Engineer: The target is GhoS, the endoribonuclease antitoxin of a type V toxin-antitoxin system. The site spans helices, strands and nearby loops, and the binder is a nanobody.

Target: MSRFTVRVELHNNQPDDYEELHEKMLSAGFIKTITADNSGKTYKLPDAEYNYSSDESKDEVAKKAFEIAKTVRRFPSVLVTQSAGRYWINLRNEE

Starting binder: QVQLVESGGGLVQPGGSLRLSCVASGFTFSSYAAVRIGWFRQAPGKEREGLSLIHILLEGWTSYSDSVKGRFTISRDNAKNTVYLQMNSLKPEDTAVYYCVALLITEYRETTYWGQGTQVTVSS

The two are predicted to dock like this:
Amino acid sequence: MSRFTVRVELHNNQPDDYEELHEKMLSAGFIKTITADNSGKTYKLPDAEYNYSSDESKDEVAKKAFEIAKTVRRFPSVLVTQSAGRYWINLRNEE
Amino acid sequence: QVQLVESGGGLVQPGGSLRLSCVASGFTFSSYAAVRIGWFRQAPGKEREGLSLIHILLEGWTSYSDSVKGRFTISRDNAKNTVYLQMNSLKPEDTAVYYCVALLITEYRETTYWGQGTQVTVSS
Repeated sequence: MSRFTVRVELHNNQPDDYEELHEKMLSAGFIKTITADNSGKTYKLPDAEYNYSSDESKDEVAKKAFEIAKTVRRFPSVLVTQSAGRYWINLRNEE
Repeated sequence: QVQLVESGGGLVQPGGSLRLSCVASGFTFSSYAAVRIGWFRQAPGKEREGLSLIHILLEGWTSYSDSVKGRFTISRDNAKNTVYLQMNSLKPEDTAVYYCVALLITEYRETTYWGQGTQVTVSS
């Protein structure tokens, strides 16, 4: 199963649009956290970034994220990276 | 606690069909923001391969790997807590142990659970 980092940018958005986006993304399985394999500790990703696991291609993941974001604000931008690994510094611990 | 039990494996000739079942128990779907259940397989000497996932609560949300798209169909029966994999046009290359997998998702983390696996053998 592949892991994806998904970034969504809304344009011409209202103040609460990103909250609506987060809720819709979460219900589809796109989560705003990442869990470190070695410690089991969970951290909040930067704003507008999501962690997603799937057997799909990055093209299919991007299309799904785009269709979700489009229900919040027209013409969103979506970038999907299929991860070979991820490293972070100074992310907020959720625990 | 969380349990996934596969059934329906066996021996089949090339071009044949099998239907796998996965019965899920030990948790409540509504306790999670999302629940996705599906299938992996592992052939001898090969890495584990993800095949298909179905979203338990959202209608029409399925995924397939390219290797099985068009031949395998995932479905669910929520009343029976069961996910199915219909495997058609089976090939010798489909010979593997097939594992049920569940992704249980909260706003804080994703947790993965595995079944014990069921053997599928495609051979003349």

Analyst: Every structure and binding effect here is computed, not measured. Numbering is sequential along each chain, not by an antibody scheme. Each mutant is built on the template, the best design so far.

Engineer: How does binding shift, if at all, with W61Y/I105T?

Analyst: It is predicted to stay about level. In CDR2, Trp61 lies against target Ala28, Lys64 and Ile68, while tyrosine keeps only Lys64. In CDR3, Thr105 just grazes target Gly29, where isoleucine packs. These losses don't explain the even result. The template stays.

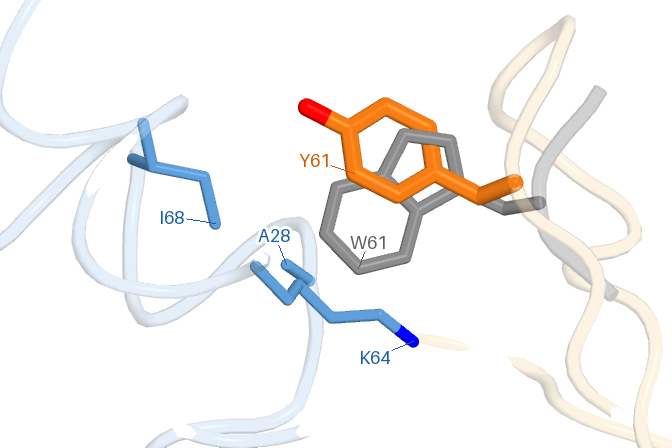
W61Y near target Ala28, Lys64 and Ile68, with the old side chain gray, the new one orange and target residues blue. Each close-up shows one of several predicted models, with close polar atoms joined by dashes; the description keeps to bonds found in a majority of the models.

Engineer: Would ordering L58S/T106M give me a better binder?

Analyst: No, a far worse one is predicted. The template's Leu58 rests on target Ala28, and its Thr106 skims target Leu26 and Ile31. The mutant can't be placed reliably, so lost hydrophobic packing and added bulk are both possible causes.

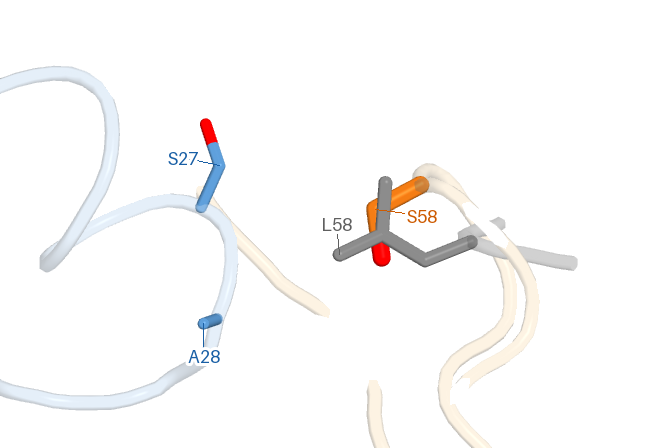
L58S beside target Ser27 and Ala28.

Engineer: Would you expect H55T/T62I to loosen the hold?

Analyst: Yes, the modelled hold loosens. Binder His55 hydrogen-bonds to the backbone of target Ser27 and touches Ala28, whereas the shorter threonine hardly reaches Ser27. Binder position 62 also loses its backbone hydrogen bond to target Lys64. Either loss could matter.

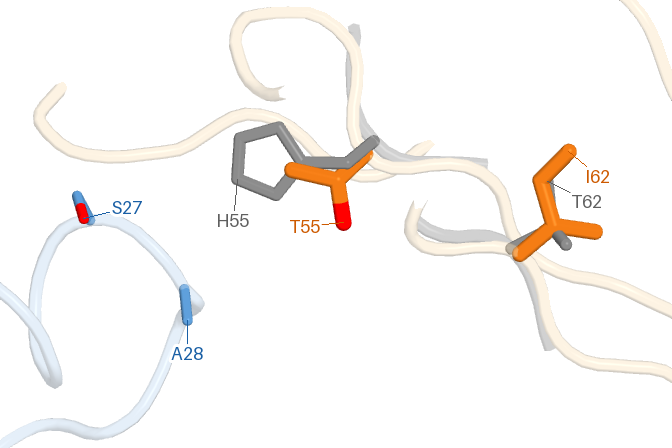
H55T/T62I with target Ser27 and Ala28.

Engineer: Is binding better after R36L/L58V, or not?

Analyst: It's predicted to be far worse. Arg36 in CDR1 hydrogen-bonds to target Tyr52 and the Ser53 backbone, and forms a salt bridge with Glu56. Leucine's side chain can do none of that, though shortening binder Leu58 may contribute too. No dependable pose emerges.

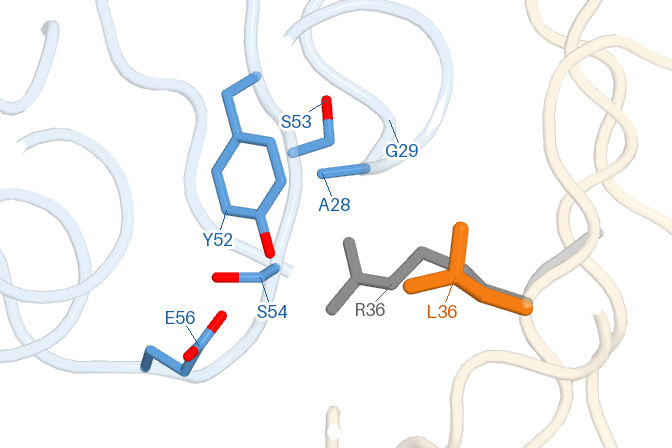
R36L facing target Tyr52, Ser53 and Glu56.

Engineer: Is E107R an upgrade?

Analyst: Yes, a predicted upgrade. This CDR3 position still lies against target Leu26, and arginine adds a salt bridge to Glu23 on the same helix. Offering that acid a positive charge in place of a negative one probably explains the gain. This mutant becomes the template.

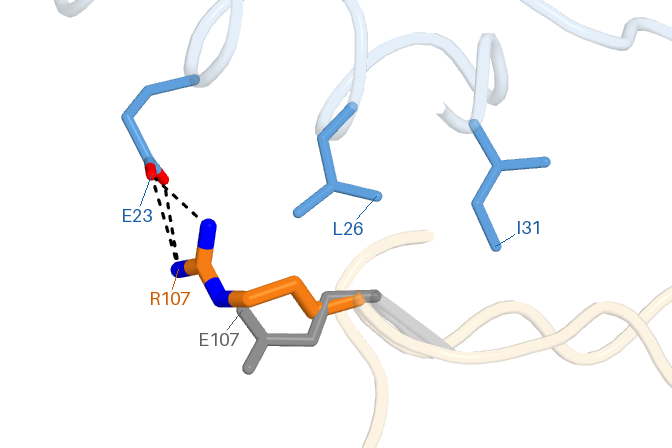
E107R beside target Glu23, Leu26 and Ile31.

Engineer: How does binding shift with H55N/R107K?

Analyst: Computed binding hardly shifts. Binder Asn55 preserves the hydrogen bond to target Ser27. Binder Lys107 loses the bridge to target Glu23, though its retained charge may soften the loss. The template keeps His55 and Arg107.

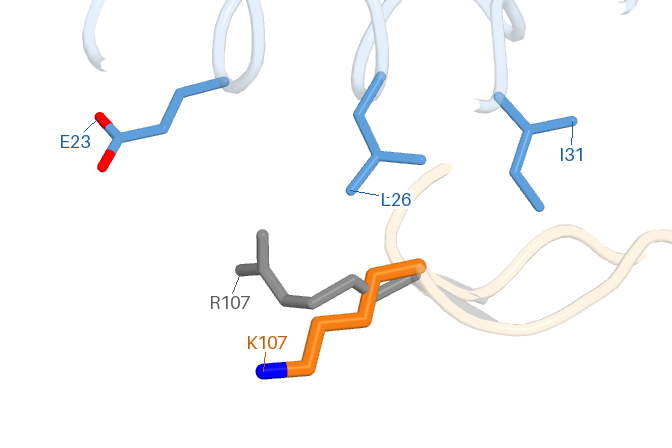
R107K near target Glu23, Leu26 and Ile31.

Engineer: Would L58K/E110T give me a better binder than I have now?

Analyst: No, a worse one, by prediction. Binder Lys58 gives up leucine's packing against target Ala28, and Thr110 in CDR3 lacks glutamate's hydrogen bond to target Ser53. Their effects can't be separated.

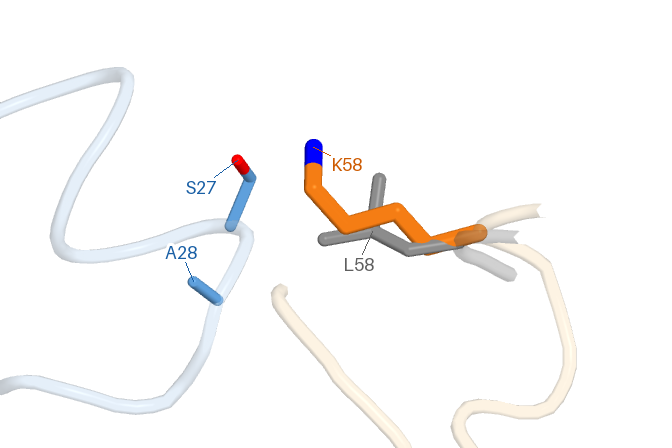
L58K beside target Ser27 and Ala28.

Engineer: Would A34V/W61L loosen the binder's hold?

Analyst: Yes, it's expected to loosen greatly. Binder Ala34 sits close to target Leu26, Ser27 and Gly29, where valine might crowd. Leucine may also be too small to replace the binder's Trp61 across target Ala28, Phe30, Lys64 and Ile68. Without a trustworthy pose, both ideas are tentative.

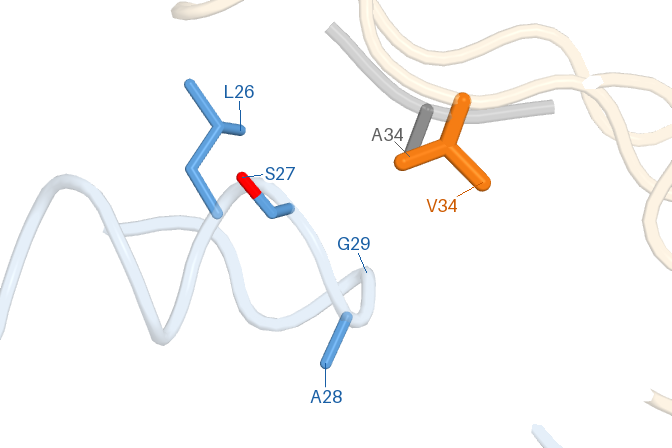
A34V near target Leu26, Ser27, Ala28 and Gly29.

Engineer: Is binding better after R36V/H55Y?

Analyst: No, modelled binding is much worse. Valine can't reproduce the polar bonds from binder Arg36 to target Tyr52, Ser53 and Glu56, and tyrosine may fit poorly beside target Ala28. The mutant's placement is too uncertain to confirm either.

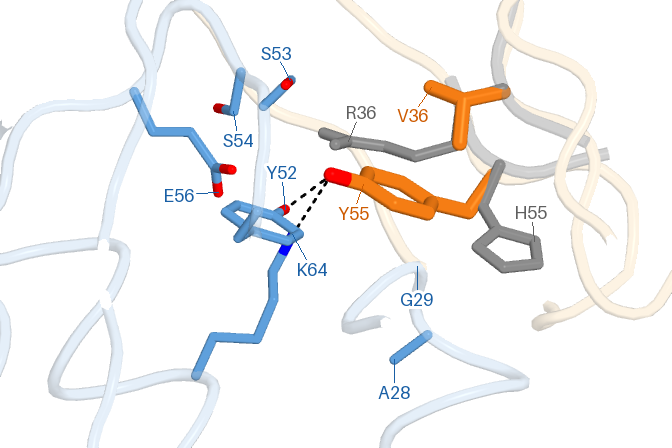
R36V/H55Y with target Ala28, Tyr52, Ser53, Glu56 and Lys64.

Engineer: Is W61Y/R107F an upgrade?

Analyst: No, a large predicted downgrade. Binder Phe107 can't pair with target Glu23 and only brushes Leu26. Binder Tyr61 retains just target Lys64, and polar bonds elsewhere to target Asp55, Glu56 and Lys64 disappear. W61Y is tolerated in an earlier pairing, so suspicion leans toward R107F or the combination.

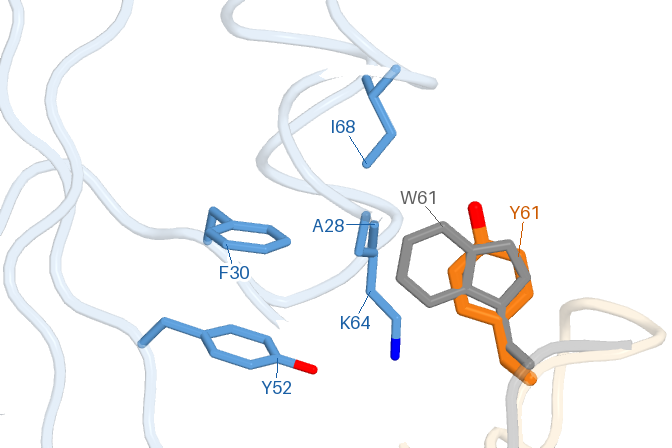
W61Y among target Ala28, Phe30, Lys64 and Ile68.

Engineer: Which way does binding shift, if any, with A34G/R36G?

Analyst: Sharply downward in the prediction. The arginine that reaches target Tyr52, Ser53 and Glu56 is gone, and the glycines may make CDR1 floppier. No convincing binding arrangement remains.

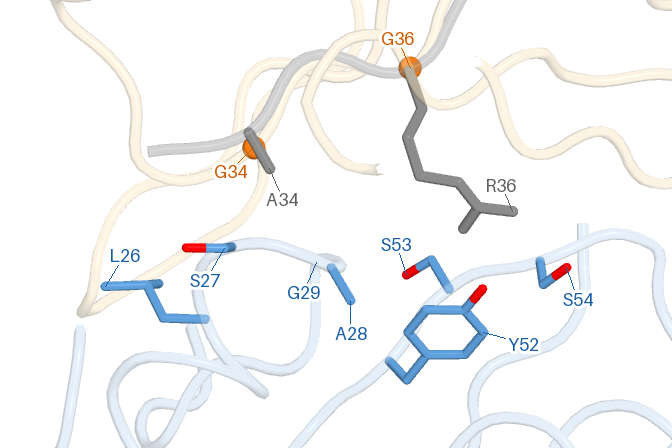
A34G/R36G laid onto the template's pose, near target Leu26, Ser27, Tyr52 and Ser53.

Engineer: Would ordering L58Y/R109D get me a better binder?

Analyst: No, expect a far worse one. Binder Tyr58 loses the packing against target Ala28. In CDR3, Arg109 hydrogen-bonds to target Thr42, a bond the short, acidic aspartate doesn't make. Binder Arg36 also loses its bridge to target Glu56. Either mutation could be responsible.

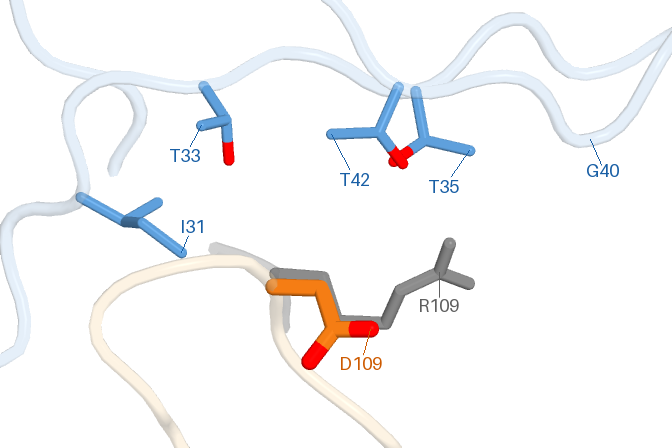
R109D near target Ile31, Thr33, Gly40 and Thr42.

Engineer: Do you expect H55N/W61Y to loosen the hold?

Analyst: No, the computed hold is about unchanged. Binder Asn55 still bonds to the backbone of target Ser27, and binder Tyr61 here covers target Ala28, Lys64 and Ile68. Similar chemistry seems to suffice at both positions. The template stays.

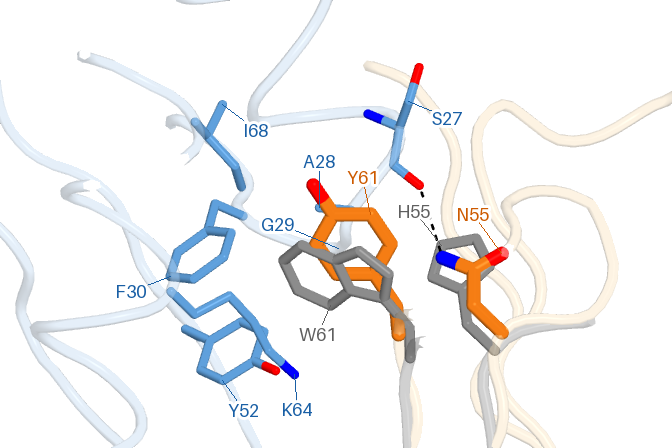
H55N/W61Y with target Ser27, Ala28, Lys64 and Ile68.

Engineer: Is binding better after Y108T, or not?

Analyst: Not better; it's predicted to be about the same. This CDR3 residue hydrogen-bonds to target Thr33 through its own backbone, and either side chain touches target Glu94, which may be why the ring is dispensable. The template keeps Tyr108.

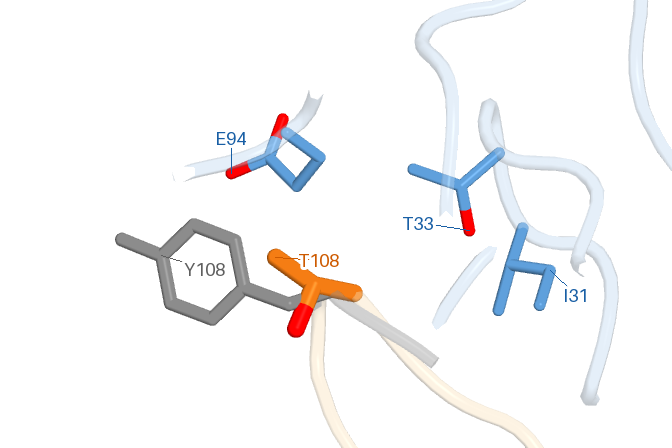
Y108T beside target Ile31, Thr33 and Glu94.

Engineer: Is R36K/R107E an upgrade?

Analyst: No, a steep downgrade as modelled. Binder Glu107 forfeits the bridge to target Glu23, while binder Lys36 keeps only the hydrogen bond to target Tyr52. Undoing E107R probably explains part of the drop, and lysine seems a poor substitute for arginine's broad, hydrogen-bonding tip.

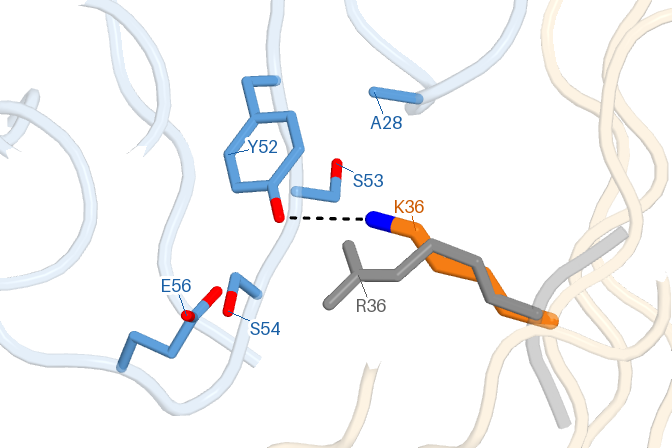
R36K facing target Tyr52, Ser53 and Glu56.

Engineer: Can you tell me how binding shifts with L103Y/Y108T?

Analyst: Predicted binding shifts upward. In CDR3, Leu103 touches only target Met1. Tyrosine also reaches target Ser53 and Ser54, and hydrogen-bonds to Asp55's backbone and side chain. Nearby contacts rearrange: binder His55 gains a bond to target Lys64, and binder Arg36 loses its salt bridge. Since Y108T alone is neutral, L103Y probably drives the gain. Both enter the template.

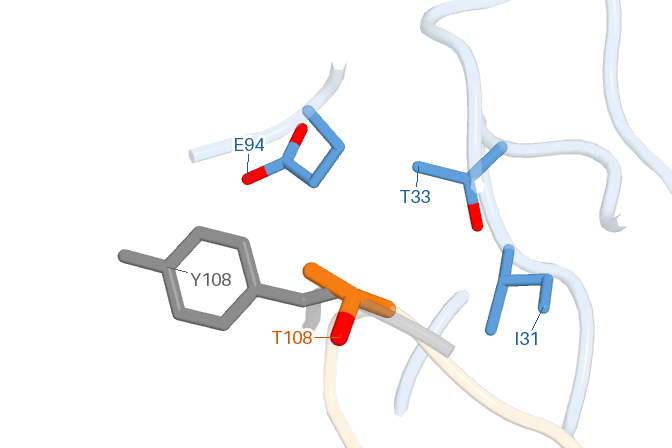
Y108T with target Ile31, Thr33 and Glu94.

Engineer: Would Y103F/R107G give me a better binder?

Analyst: No, a much worse one is predicted. Phenylalanine lacks the hydroxyl for bonding to target Asp55, and glycine has no side chain to offer target Glu23 or Leu26. The pose is unresolved, and the blame can't be divided.

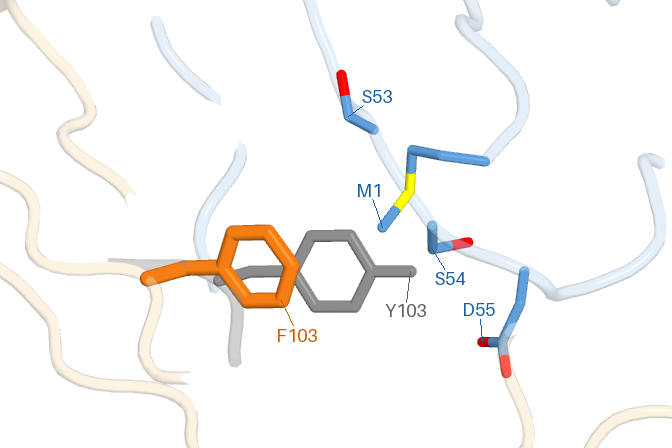
Y103F near target Met1, Ser53, Ser54 and Asp55.

Engineer: Would you expect V35I/I105T to loosen the hold?

Analyst: No, the modelled hold tightens. Binder position 35 has no consistent target contact with either residue, and binder Thr105 rests against target Gly29 as isoleucine does. The contacts don't explain the gain, and neither mutation is isolated. Both join the template.

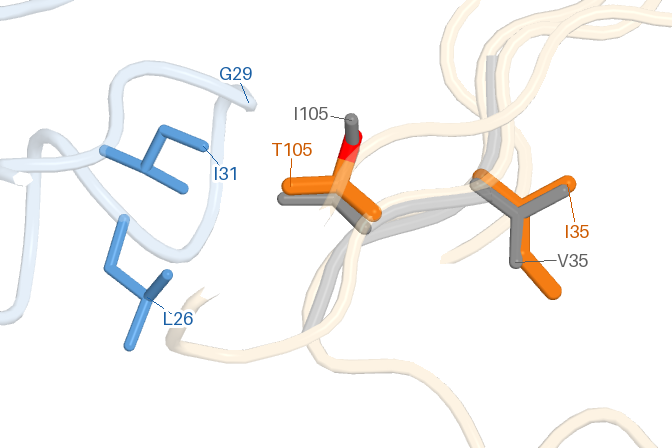
V35I/I105T with target Leu26, Gly29 and Ile31.

Engineer: Which design comes out best overall?

Analyst: The one carrying V35I/L103Y/I105T/E107R/Y108T. It is predicted to bind far better than the start, with a confidently modelled interface.

Final binder: QVQLVESGGGLVQPGGSLRLSCVASGFTFSSYAAIRIGWFRQAPGKEREGLSLIHILLEGWTSYSDSVKGRFTISRDNAKNTVYLQMNSLKPEDTAVYYCVAYLTTRTRETTYWGQGTQVTVSS

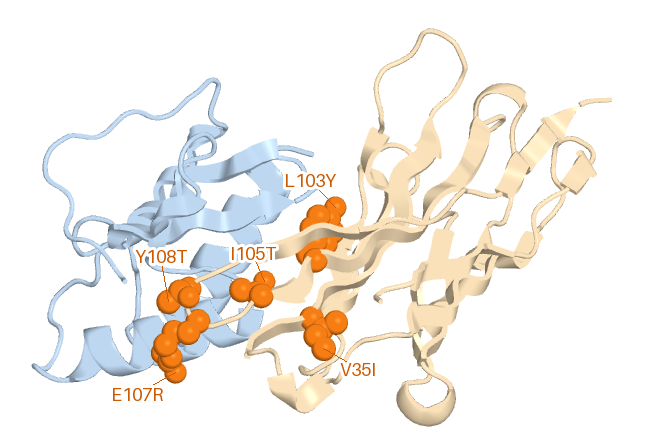
The final complex, with the target pale blue, the binder pale orange and side chains that differ from the start as orange spheres.

Engineer: So what does this target want from a binder?

Analyst: The predictions favor partners for its acidic residues: a positive side chain, arginine by preference, at binder position 107 for target Glu23, and tyrosine at 103 for target Asp55. They also favor keeping binder Arg36 against target Tyr52 and Ser53. Every mutant replacing it fares far worse, though each carries another mutation.

Around target Ser27, Ala28, Lys64 and Ile68, they favor a binder with leucine at 58, an aromatic ring at 61, and histidine or asparagine at 55. Binder Arg109 and Glu110 supply hydrogen bonds to target Thr42 and Ser53, while binder position 108 bonds through its backbone and accepts tyrosine or threonine. The binder's Ile35 and Thr105 are favored as a pair.

On the evidence of paired mutations, the predictions argue against replacing the binder's Arg36 or Leu58, putting leucine at 61 or phenylalanine or glycine at 107, and shortening the polar side chains at 109 and 110.